Researcher: A loop tryptophan, in the company of phenylalanines and tyrosines, marks the site on this target, a tegument protein. The binder is an antibody Fv.

The target sequence is: MTEIEKLDAMLTELHVNHDLHRRFPEMDKDFSDKDWGWQVTVNDKNFGGNWDAICGYGSYGFKQGLLEVMGNIRDDNGVEGWLTAEQVVEIARKAGQQT

The starting design is: VH: EVQLQQSGTVLARPGTSVKMSCKASGYTFTSYDMHWVKQRPGQGLEWIGSIIPSTGITNYKQKFKGKAKLTAVTSASTAYMEVNSLTNEDSAVYYCTRTEFKFSLAYWGQGTLVTVSA VL: DIQMTQTTSSLSASLGDRVTIGCRASQDVDDFVNWYQQKPDGAVRLLIYYASKLHSGVPSRFSGSGSGTHFSLTISNLEQEDIGTYFCHQSYPRRTTFGSGTKLEIK

Predicted starting complex, target first:
Amino acid sequence: MTEIEKLDAMLTELHVNHDLHRRFPEMDKDFSDKDWGWQVTVNDKNFGGNWDAICGYGSYGFKQGLLEVMGNIRDDNGVEGWLTAEQVVEIARKAGQQT
Amino acid sequence: EVQLQQSGTVLARPGTSVKMSCKASGYTFTSYDMHWVKQRPGQGLEWIGSIIPSTGITNYKQKFKGKAKLTAVTSASTAYMEVNSLTNEDSAVYYCTRTEFKFSLAYWGQGTLVTVSA
Amino acid sequence: DIQMTQTTSSLSASLGDRVTIGCRASQDVDDFVNWYQQKPDGAVRLLIYYASKLHSGVPSRFSGSGSGTHFSLTISNLEQEDIGTYFCHQSYPRRTTFGSGTKLEIK
């Protein structure tokens, strides 16, 4: 089970409003020799607000199968990589608790 | 045809705010990221940040966090940027630009000139 | 942040010349480099994306090369309309950076 699949499953179990989809469908066609990977988008004010997680060619941690997040989940730099699904959920849970 | 029409020239005083617009046409506004770029007179292009219109997710260059605020109104196909606490360093042309492949900036607005003077 | 260095700030060339503009990234950015032309009136257009892909409608005399940290834009058979400033741009990671630009003048 990949980290992005784990994240999808964990967010589903937690009843977080999210979606899992191909990160760049058009790049899959035009640059099919690269794995552009998957994206999870989250829109849930009780779970870190608006943010995403990605794992694919060009994302931080892709070579290690790890996730990169962007958005409201960590406000100090906006992008953070090399994260496991568990680390992403913990960051988002802390962000939701600070409401 | 893809077009980005930006709001007109702004003359502003130090310490005030300016909010400029970028109206998109010729494509589905929510399908592409919008980026903003600053260019001071005689200088190069400087990335400010981006917004995903469908989700409202923003990403800022560190120096512009708290300085610039990006928003989008999807019903109006319009992106906005507000720059606060204006100083002479904020006098610049500001461009909006749309991605093509999530990382190439294929379409550019005509720019909005902001002049800050005491 | 990733720095993009264009060490040549301006250059002059003659019509018909082959011109090469370089760009160096402070760390490996794979092929996530794009090239833009800014005309003297301020209009900006995309020329090259993903290091070497020609954007639609751009003349084939423009080409891009490089990967990792060293990139170049080549203009063959220079024409009068090529006057302007050329910027490299990296889009890896999702925080992007422009080079300082290279102004091209025709002698």
């Amino acid at each position: 089970m990949t980290e992005i699949e784990k994240l999808d499953a964990m967010l589903t179990e937690l009843h977080v409003n999210h979606d899992l989809h191909r990160r760049f469908p058009e790049m899959d066609k035009d640059f099919s020799d690269k794995d552009w990977g998957w994206q999870v988008t989250v829109n849930d004010k009780n779970f870190g607000g608006n943010w995403d997680a990605i794992c694919g060619y060009g994302s931080y941690g892709f070579k290690q199968g790890l996730l990169e997040v962007m958005g409201n989940i960590r406000d100090d730099n906006g992008v953070e990589g090399w994260l496991t699904a568990e680390q992403v959920v913990e960051i988002a849970r802390k962000a939701g608790q600070q409401t | 045809e893809v077009q980005l029409q930006q709001s007109g020239t702004v003359l502003a005083r130090p310490g005030t705010s300016v909010k400029m617009s970028c109206k998109a046409s010729g494509y589905t506004f929510t399908s592409y990221d919008m980026h903003w770029v600053k260019q001071r007179p005689g200088q190069g292009l400087e990335w400010i940040g981006s917004i995903i219109p469908s989700t409202g997710i923003t990403n800022y260059k560190q120096k512009f966090k708290g300085k610039a605020k990006l928003t989008a109104v999807t019903s109006a196909s319009t992106a906005y940027m507000e720059v606060n606490s204006l100083t002479n360093e904020d006098s610049a042309v500001y461009y909006c630009t749309r991605t093509e492949f999530k990382f190439s900036l294929a379409y550019w607005g005509q720019g909005t000139l902001v002049t800050v003077s005491a | 942040d990733i720095q993009m260095t264009q060490t040549t700030s301006s250059l002059s060339a003659s019509l018909g010349d082959r011109v090469t503009i370089g760009c160096r990234a402070s760390q490996d950015v794979d092929d996530f480099v794009n090239w833009y032309q800014q005309k003297p009136d301020g209009a900006v257009r995309l020329l090259i994306y993903y290091a070497s892909k020609l954007h639609s409608g751009v003349p084939s005399r423009f080409s891009g090369s490089g990967s990792g940290t060293h990139f170049s834009l080549t203009i063959s058979n220079l024409e009068q309309e090529d006057i302007g400033t050329y910027f490299c741009h990296q889009s890896y990671p999702r925080r992007t950076t422009f080079g300082s630009g290279t102004k091209l003048e025709i002698k």

Modeller: Every structure and binding outcome here comes from computation, not experiment. Numbering is sequential along each chain, and each round is compared with the parent sequence, the best design so far.

Researcher: VH Lys102, in CDR-H3, rests against target Phe24. What does Lys102 to Pro do to the interaction?

Modeller: It tightens the predicted interaction greatly and enters the parent sequence. The proline meets target Phe31 and Trp36, while VH Phe101 gains target Phe24 and Trp36. A rigid, nonpolar ring probably suits this aromatic patch better than a flexible, charged chain.

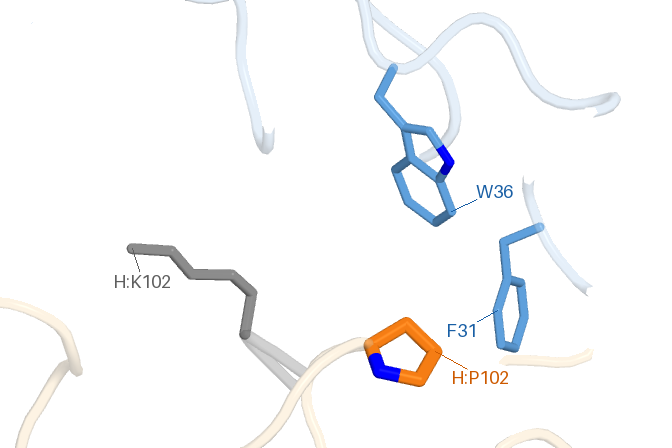
VH Lys102 (gray, overlaid on the new pose) to Pro (orange), with target Phe31 and Trp36 (blue). Each close-up shows one of several predicted models, with close polar atoms joined by dashes; a bond that most other predictions lack is treated as absent in the text.

Researcher: VH Phe101 touches target Phe24, Met27, Phe31 and Trp36. VL Arg94, in CDR-L3, forms salt bridges with target Asp52 and Glu68. What happens with Phe101 to Gln plus Arg94 to Ala?

Modeller: Predicted binding decreases sharply, so neither is kept. No reliable pose emerges. Losing the aromatic packing, the charge pairing or both could be responsible.

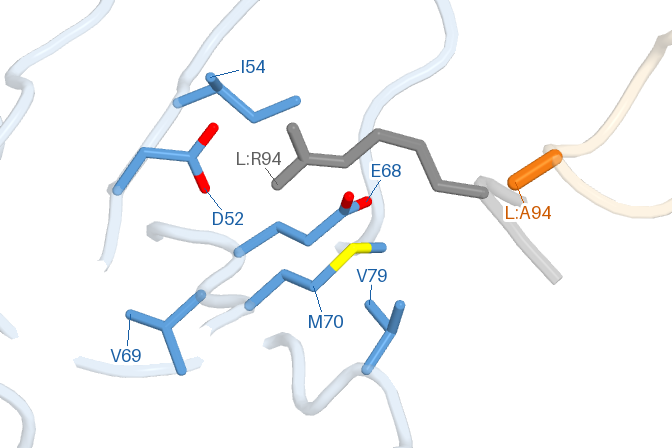
VL Arg94 to Ala, with target Asp52, Ile54, Glu68 and Met70.

Researcher: VH Ile57, in CDR-H2, contacts target Asn50, Trp51, Asp52 and Met70, and VL Pro93 lies against target Tyr60. Does Ile57 to Met with Pro93 to Gln gain or lose affinity?

Modeller: It loses predicted affinity, and the parent sequence stands. Methionine trades target Asn50 for Gly71, and glutamine adds a hydrogen bond to target Tyr60. Packing disappears elsewhere, including VH Pro102 on target Trp36, which may outweigh that bond. Neither substitution can be blamed alone.

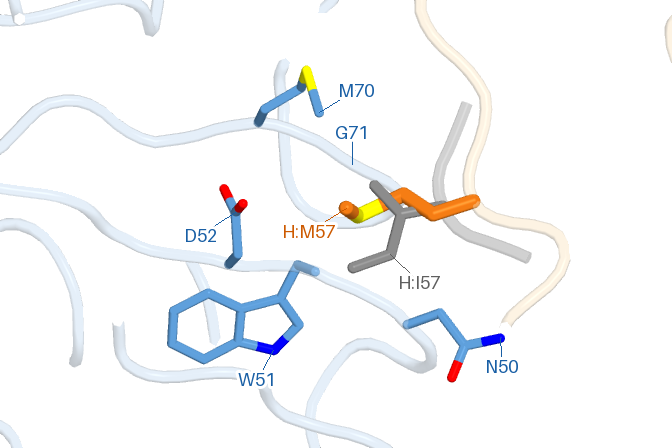
VH Ile57 to Met, with target Asn50, Trp51, Asp52, Met70 and Gly71.

Researcher: VH Thr58 only grazes target Met70, Gly71 and Asn77. Is Thr58 to Ile beneficial when paired with VL Pro93 to Gly, which removes the ring beside target Tyr60?

Modeller: Yes, the pair is predicted to be beneficial, and both join the parent sequence. Isoleucine settles against target Asn77, and glycine makes a backbone-to-backbone hydrogen bond with target Gly58. Glycine offers flexibility and the amide hydrogen that proline lacks, though this round cannot apportion the credit.

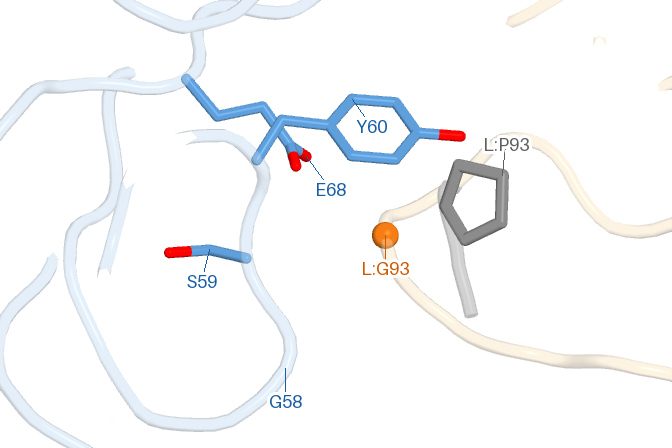
VL Pro93 to Gly, with target Gly58, Ser59, Tyr60 and Glu68.

Researcher: VL Phe32, in CDR-L1, covers target Trp36, Tyr57 and Gly58. Is binding impaired by Phe32 to Leu?

Modeller: No, predicted binding is preserved, but without a gain the parent sequence keeps Phe. Leucine retains only target Tyr57. CDR-H3 contacts shift, and a new salt bridge from VL Asp31 to target Lys34 may compensate.

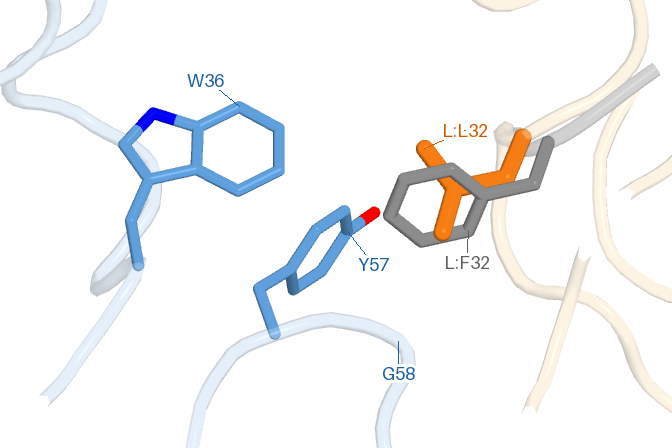
VL Phe32 to Leu, with target Trp36, Tyr57 and Gly58.

Researcher: Take VH Phe101 to Leu at the target's aromatic patch, together with VL Arg94 to Phe at its acidic pair. What does that do to the interaction?

Modeller: It loosens the modelled interaction severely, and both are dropped. The pose is too uncertain to assign contacts. Hydrophobic side chains at both positions apparently do not suffice: leucine lacks the flat ring, and phenylalanine cannot form salt bridges.

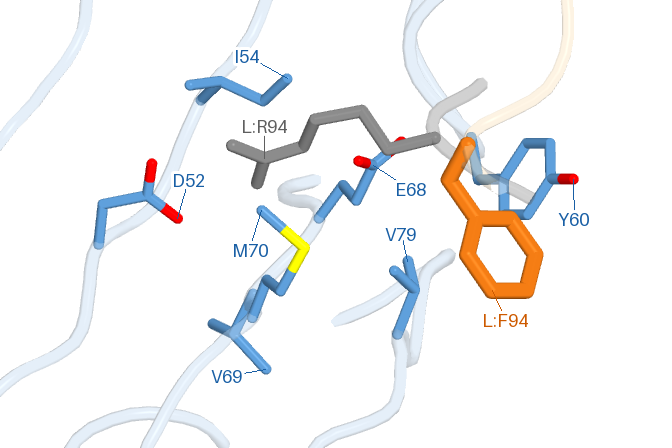
VL Arg94 to Phe, with target Asp52, Ile54, Glu68 and Met70.

Researcher: VL Asp30 touches target Tyr57 and pairs with target Lys63. What happens if Asp30 to Gln accompanies VH Phe101 to Ile in the aromatic patch?

Modeller: Computed binding decreases, so the parent sequence stays. Isoleucine reaches only target Phe24, and glutamine hardly engages either former partner. Reduced packing and the missing salt bridge are both plausible causes.

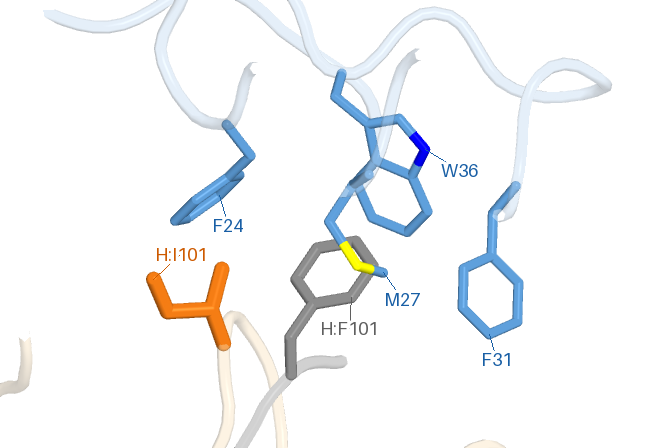
VH Phe101 to Ile, with target Phe24, Met27, Phe31 and Trp36.

Researcher: VL Arg95, in CDR-L3, leans on target Tyr60. Does Arg95 to Tyr gain or lose affinity?

Modeller: It loses affinity in the prediction and is set aside. The tyrosine contacts target Val79 instead, and the bridge from VL Asp30 to target Lys63 disappears. The new packing seemingly fails to repay those losses.

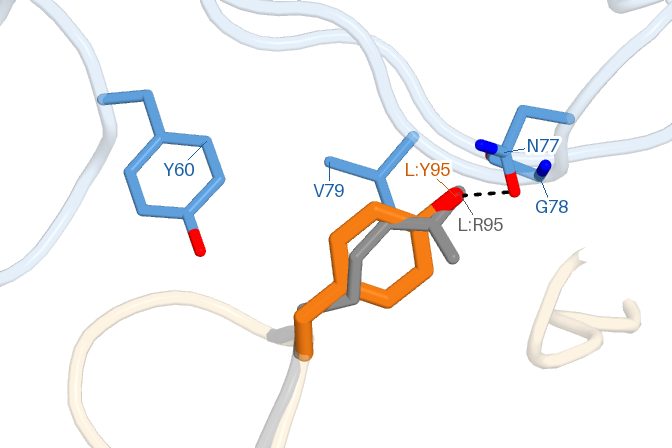
VL Arg95 to Tyr, with target Tyr60, Asn77, Gly78 and Val79.

Researcher: Can VH Ile57 to Leu, against target Asn50, Trp51, Asp52 and Met70, be regarded as beneficial?

Modeller: No, it is predicted to be inconsequential, and Ile stays. Leucine touches the same residues, suggesting that this surface accepts either branching of an equally sized nonpolar side chain.

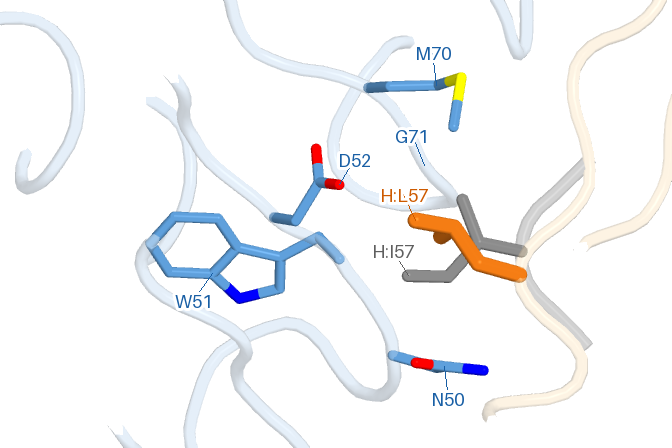
VH Ile57 to Leu, with target Asn50, Trp51, Asp52 and Met70.

Researcher: VH Asn59 contacts target Met70 and Val79, and VH Pro102 contacts target Phe31 and Trp36. Is binding impaired by Asn59 to Asp with Pro102 to Gly?

Modeller: Yes, predicted binding is impaired, and neither carries forward. Aspartate keeps only target Met70, glycine merely brushes target Phe24, and VH Phe101 loses target Phe24 and Trp36. A floppier CDR-H3 could explain it, but the added negative charge may also contribute.

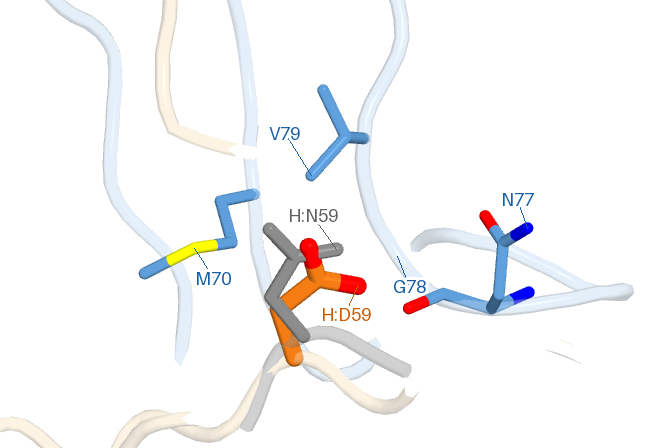
VH Asn59 to Asp, with target Met70, Asn77, Gly78 and Val79.

Researcher: VL Asp31, in CDR-L1, scarcely reaches target Tyr57. What does Asp31 to Trp do to the interaction?

Modeller: Nothing notable; the modelled interaction holds, and Asp remains. Tryptophan makes equally marginal contact, while VL Asp30 swaps its bridge to target Lys63 for a hydrogen bond to target Tyr57. The position seems too peripheral for bulk to help.

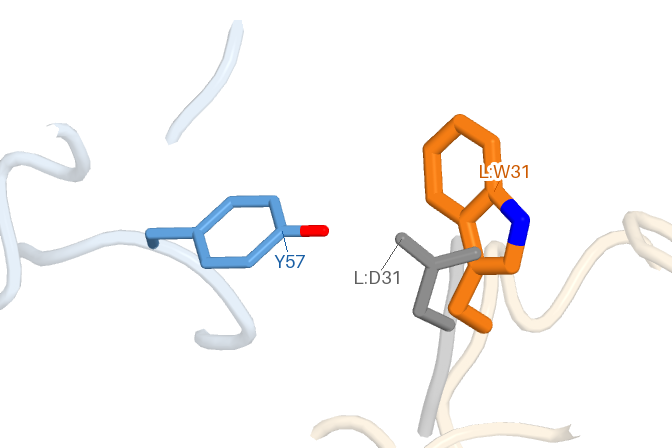
VL Asp31 to Trp, with target Tyr57.

Researcher: VH Phe103 sits against target Phe24 and Trp36, and VL Tyr92 against target Gly58 and Tyr60. What happens with Phe103 to Lys plus Tyr92 to Ala?

Modeller: Binding is expected to decrease, so both rings stay. Lysine lands near target Arg23, where like charges may repel, and alanine is almost out of reach of target Tyr60. Either change could account for the decline.

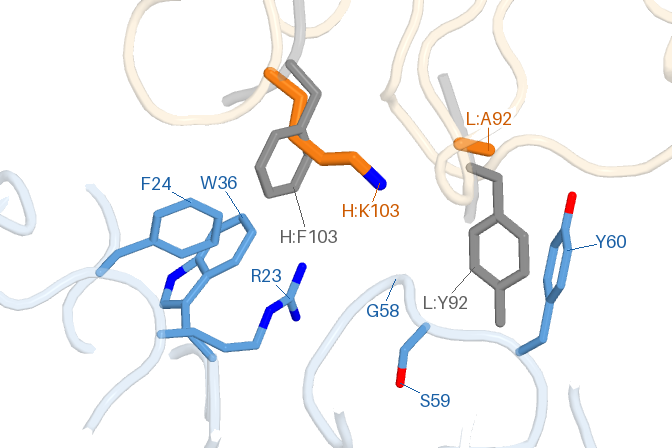
VH Phe103 to Lys and VL Tyr92 to Ala, with target Arg23, Phe24, Trp36, Gly58 and Tyr60.

Researcher: VH Ile52, in CDR-H2, rests on target Met70. Does Ile52 to Val gain or lose affinity?

Modeller: Neither; predicted affinity is conserved, and the parent sequence is unchanged. The shorter valine only skims target Met70, so close packing here appears dispensable.

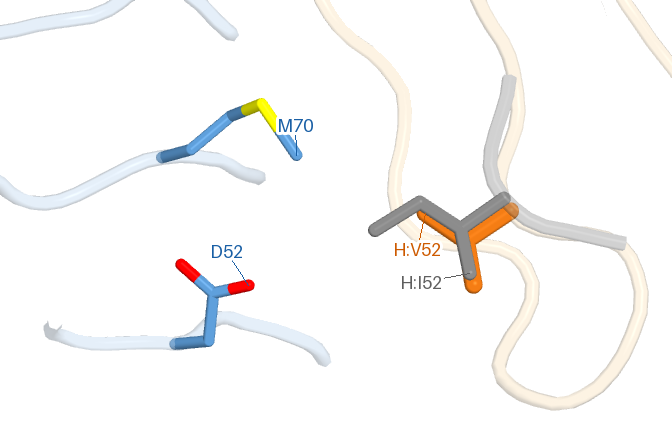
VH Ile52 to Val, with target Asp52 and Met70.

Researcher: At that same contact with target Met70, is VH Ile52 to Arg beneficial?

Modeller: No, it is predicted to be detrimental and is not adopted. Arginine does form a salt bridge with target Asp52, so the contacts alone do not explain the loss. Perhaps burying a large charged group costs too much beside an acid already paired with VL Arg94.

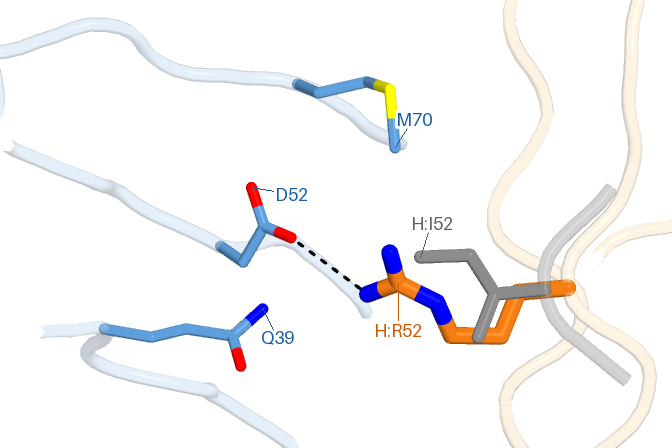
VH Ile52 to Arg, with target Gln39, Asp52 and Met70.

Researcher: VH Ile58 lies against target Asn77. Is binding impaired by Ile58 to Glu?

Modeller: No, computed binding is preserved, though Ile stays. Glutamate leaves target Asn77 and only grazes target Met70 and Gly71, which suggests that the isoleucine's packing contributes little.

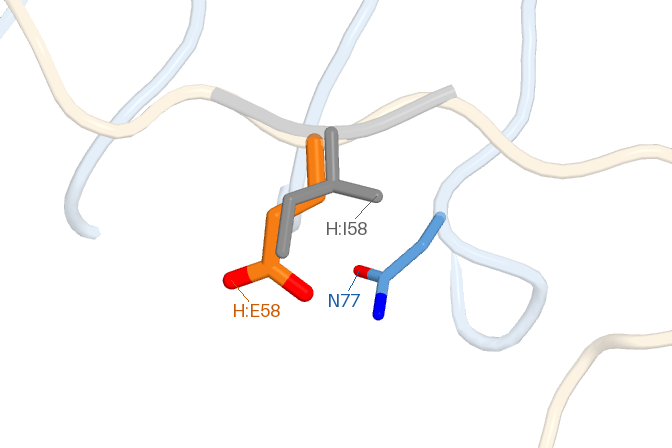
VH Ile58 to Glu, with target Asn77.

Researcher: VL Gly93 shares a backbone hydrogen bond with target Gly58. What does Gly93 to Thr do to the interaction?

Modeller: It loosens the predicted interaction, so Gly stays. Threonine touches target Tyr60, but the backbone bond goes, along with the bridge from VL Asp30 to target Lys63. Threonine also has an amide hydrogen, so glycine's advantage probably involves its small size or backbone freedom.

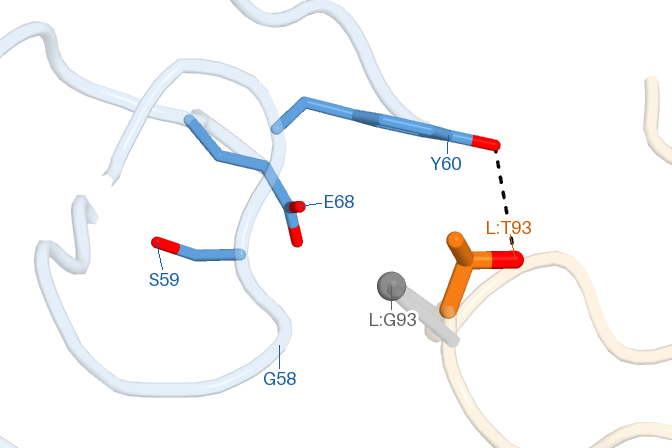
VL Gly93 to Thr, with target Gly58, Ser59, Tyr60 and Glu68.

Researcher: Which design is best overall?

Modeller: The one carrying VH Thr58 to Ile, VH Lys102 to Pro and VL Pro93 to Gly. It is predicted to bind far better than the start, with moderate confidence in the modelled interface.

Its sequence is: VH: EVQLQQSGTVLARPGTSVKMSCKASGYTFTSYDMHWVKQRPGQGLEWIGSIIPSTGIINYKQKFKGKAKLTAVTSASTAYMEVNSLTNEDSAVYYCTRTEFPFSLAYWGQGTLVTVSA VL: DIQMTQTTSSLSASLGDRVTIGCRASQDVDDFVNWYQQKPDGAVRLLIYYASKLHSGVPSRFSGSGSGTHFSLTISNLEQEDIGTYFCHQSYGRRTTFGSGTKLEIK

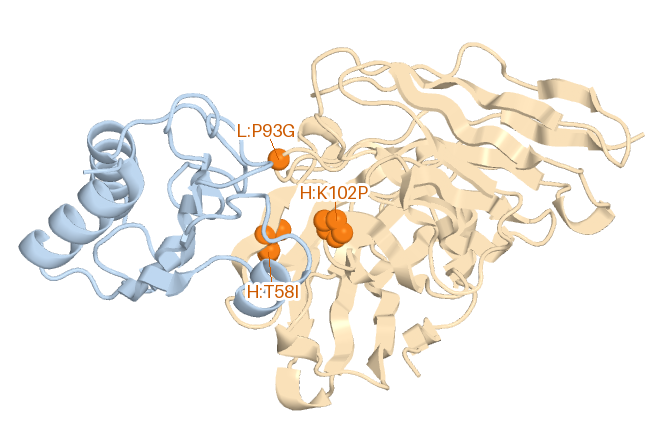
The whole final complex, with the target pale blue, the binder pale orange and the substituted side chains as orange spheres.

Researcher: What does this target want from a binder?

Modeller: The predictions favor nonpolar rings against target Phe24, Met27, Phe31 and Trp36, supplied by VH Phe101, Pro102 and Phe103, with the clearest evidence for the proline. In CDR-L3 they favor glycine at VL 93 for backbone pairing with target Gly58, VL Tyr92 and Arg95 against target Tyr60, and VL Arg94 at target Asp52 and Glu68. Support for VH Phe101 and Phe103, and for VL Tyr92 and Arg94, comes only from paired substitutions.

Near target Met70, modest aliphatic side chains suit: Ile or Val at VH 52, and Ile or Leu at VH 57. VH 58, VL 31 and VL 32 show some latitude. The predictions argue against stripping rings from CDR-H3, placing lysine at the aromatic patch, leaving the acidic pair without its arginine, adding another arginine at VH 52, or giving up glycine at VL 93.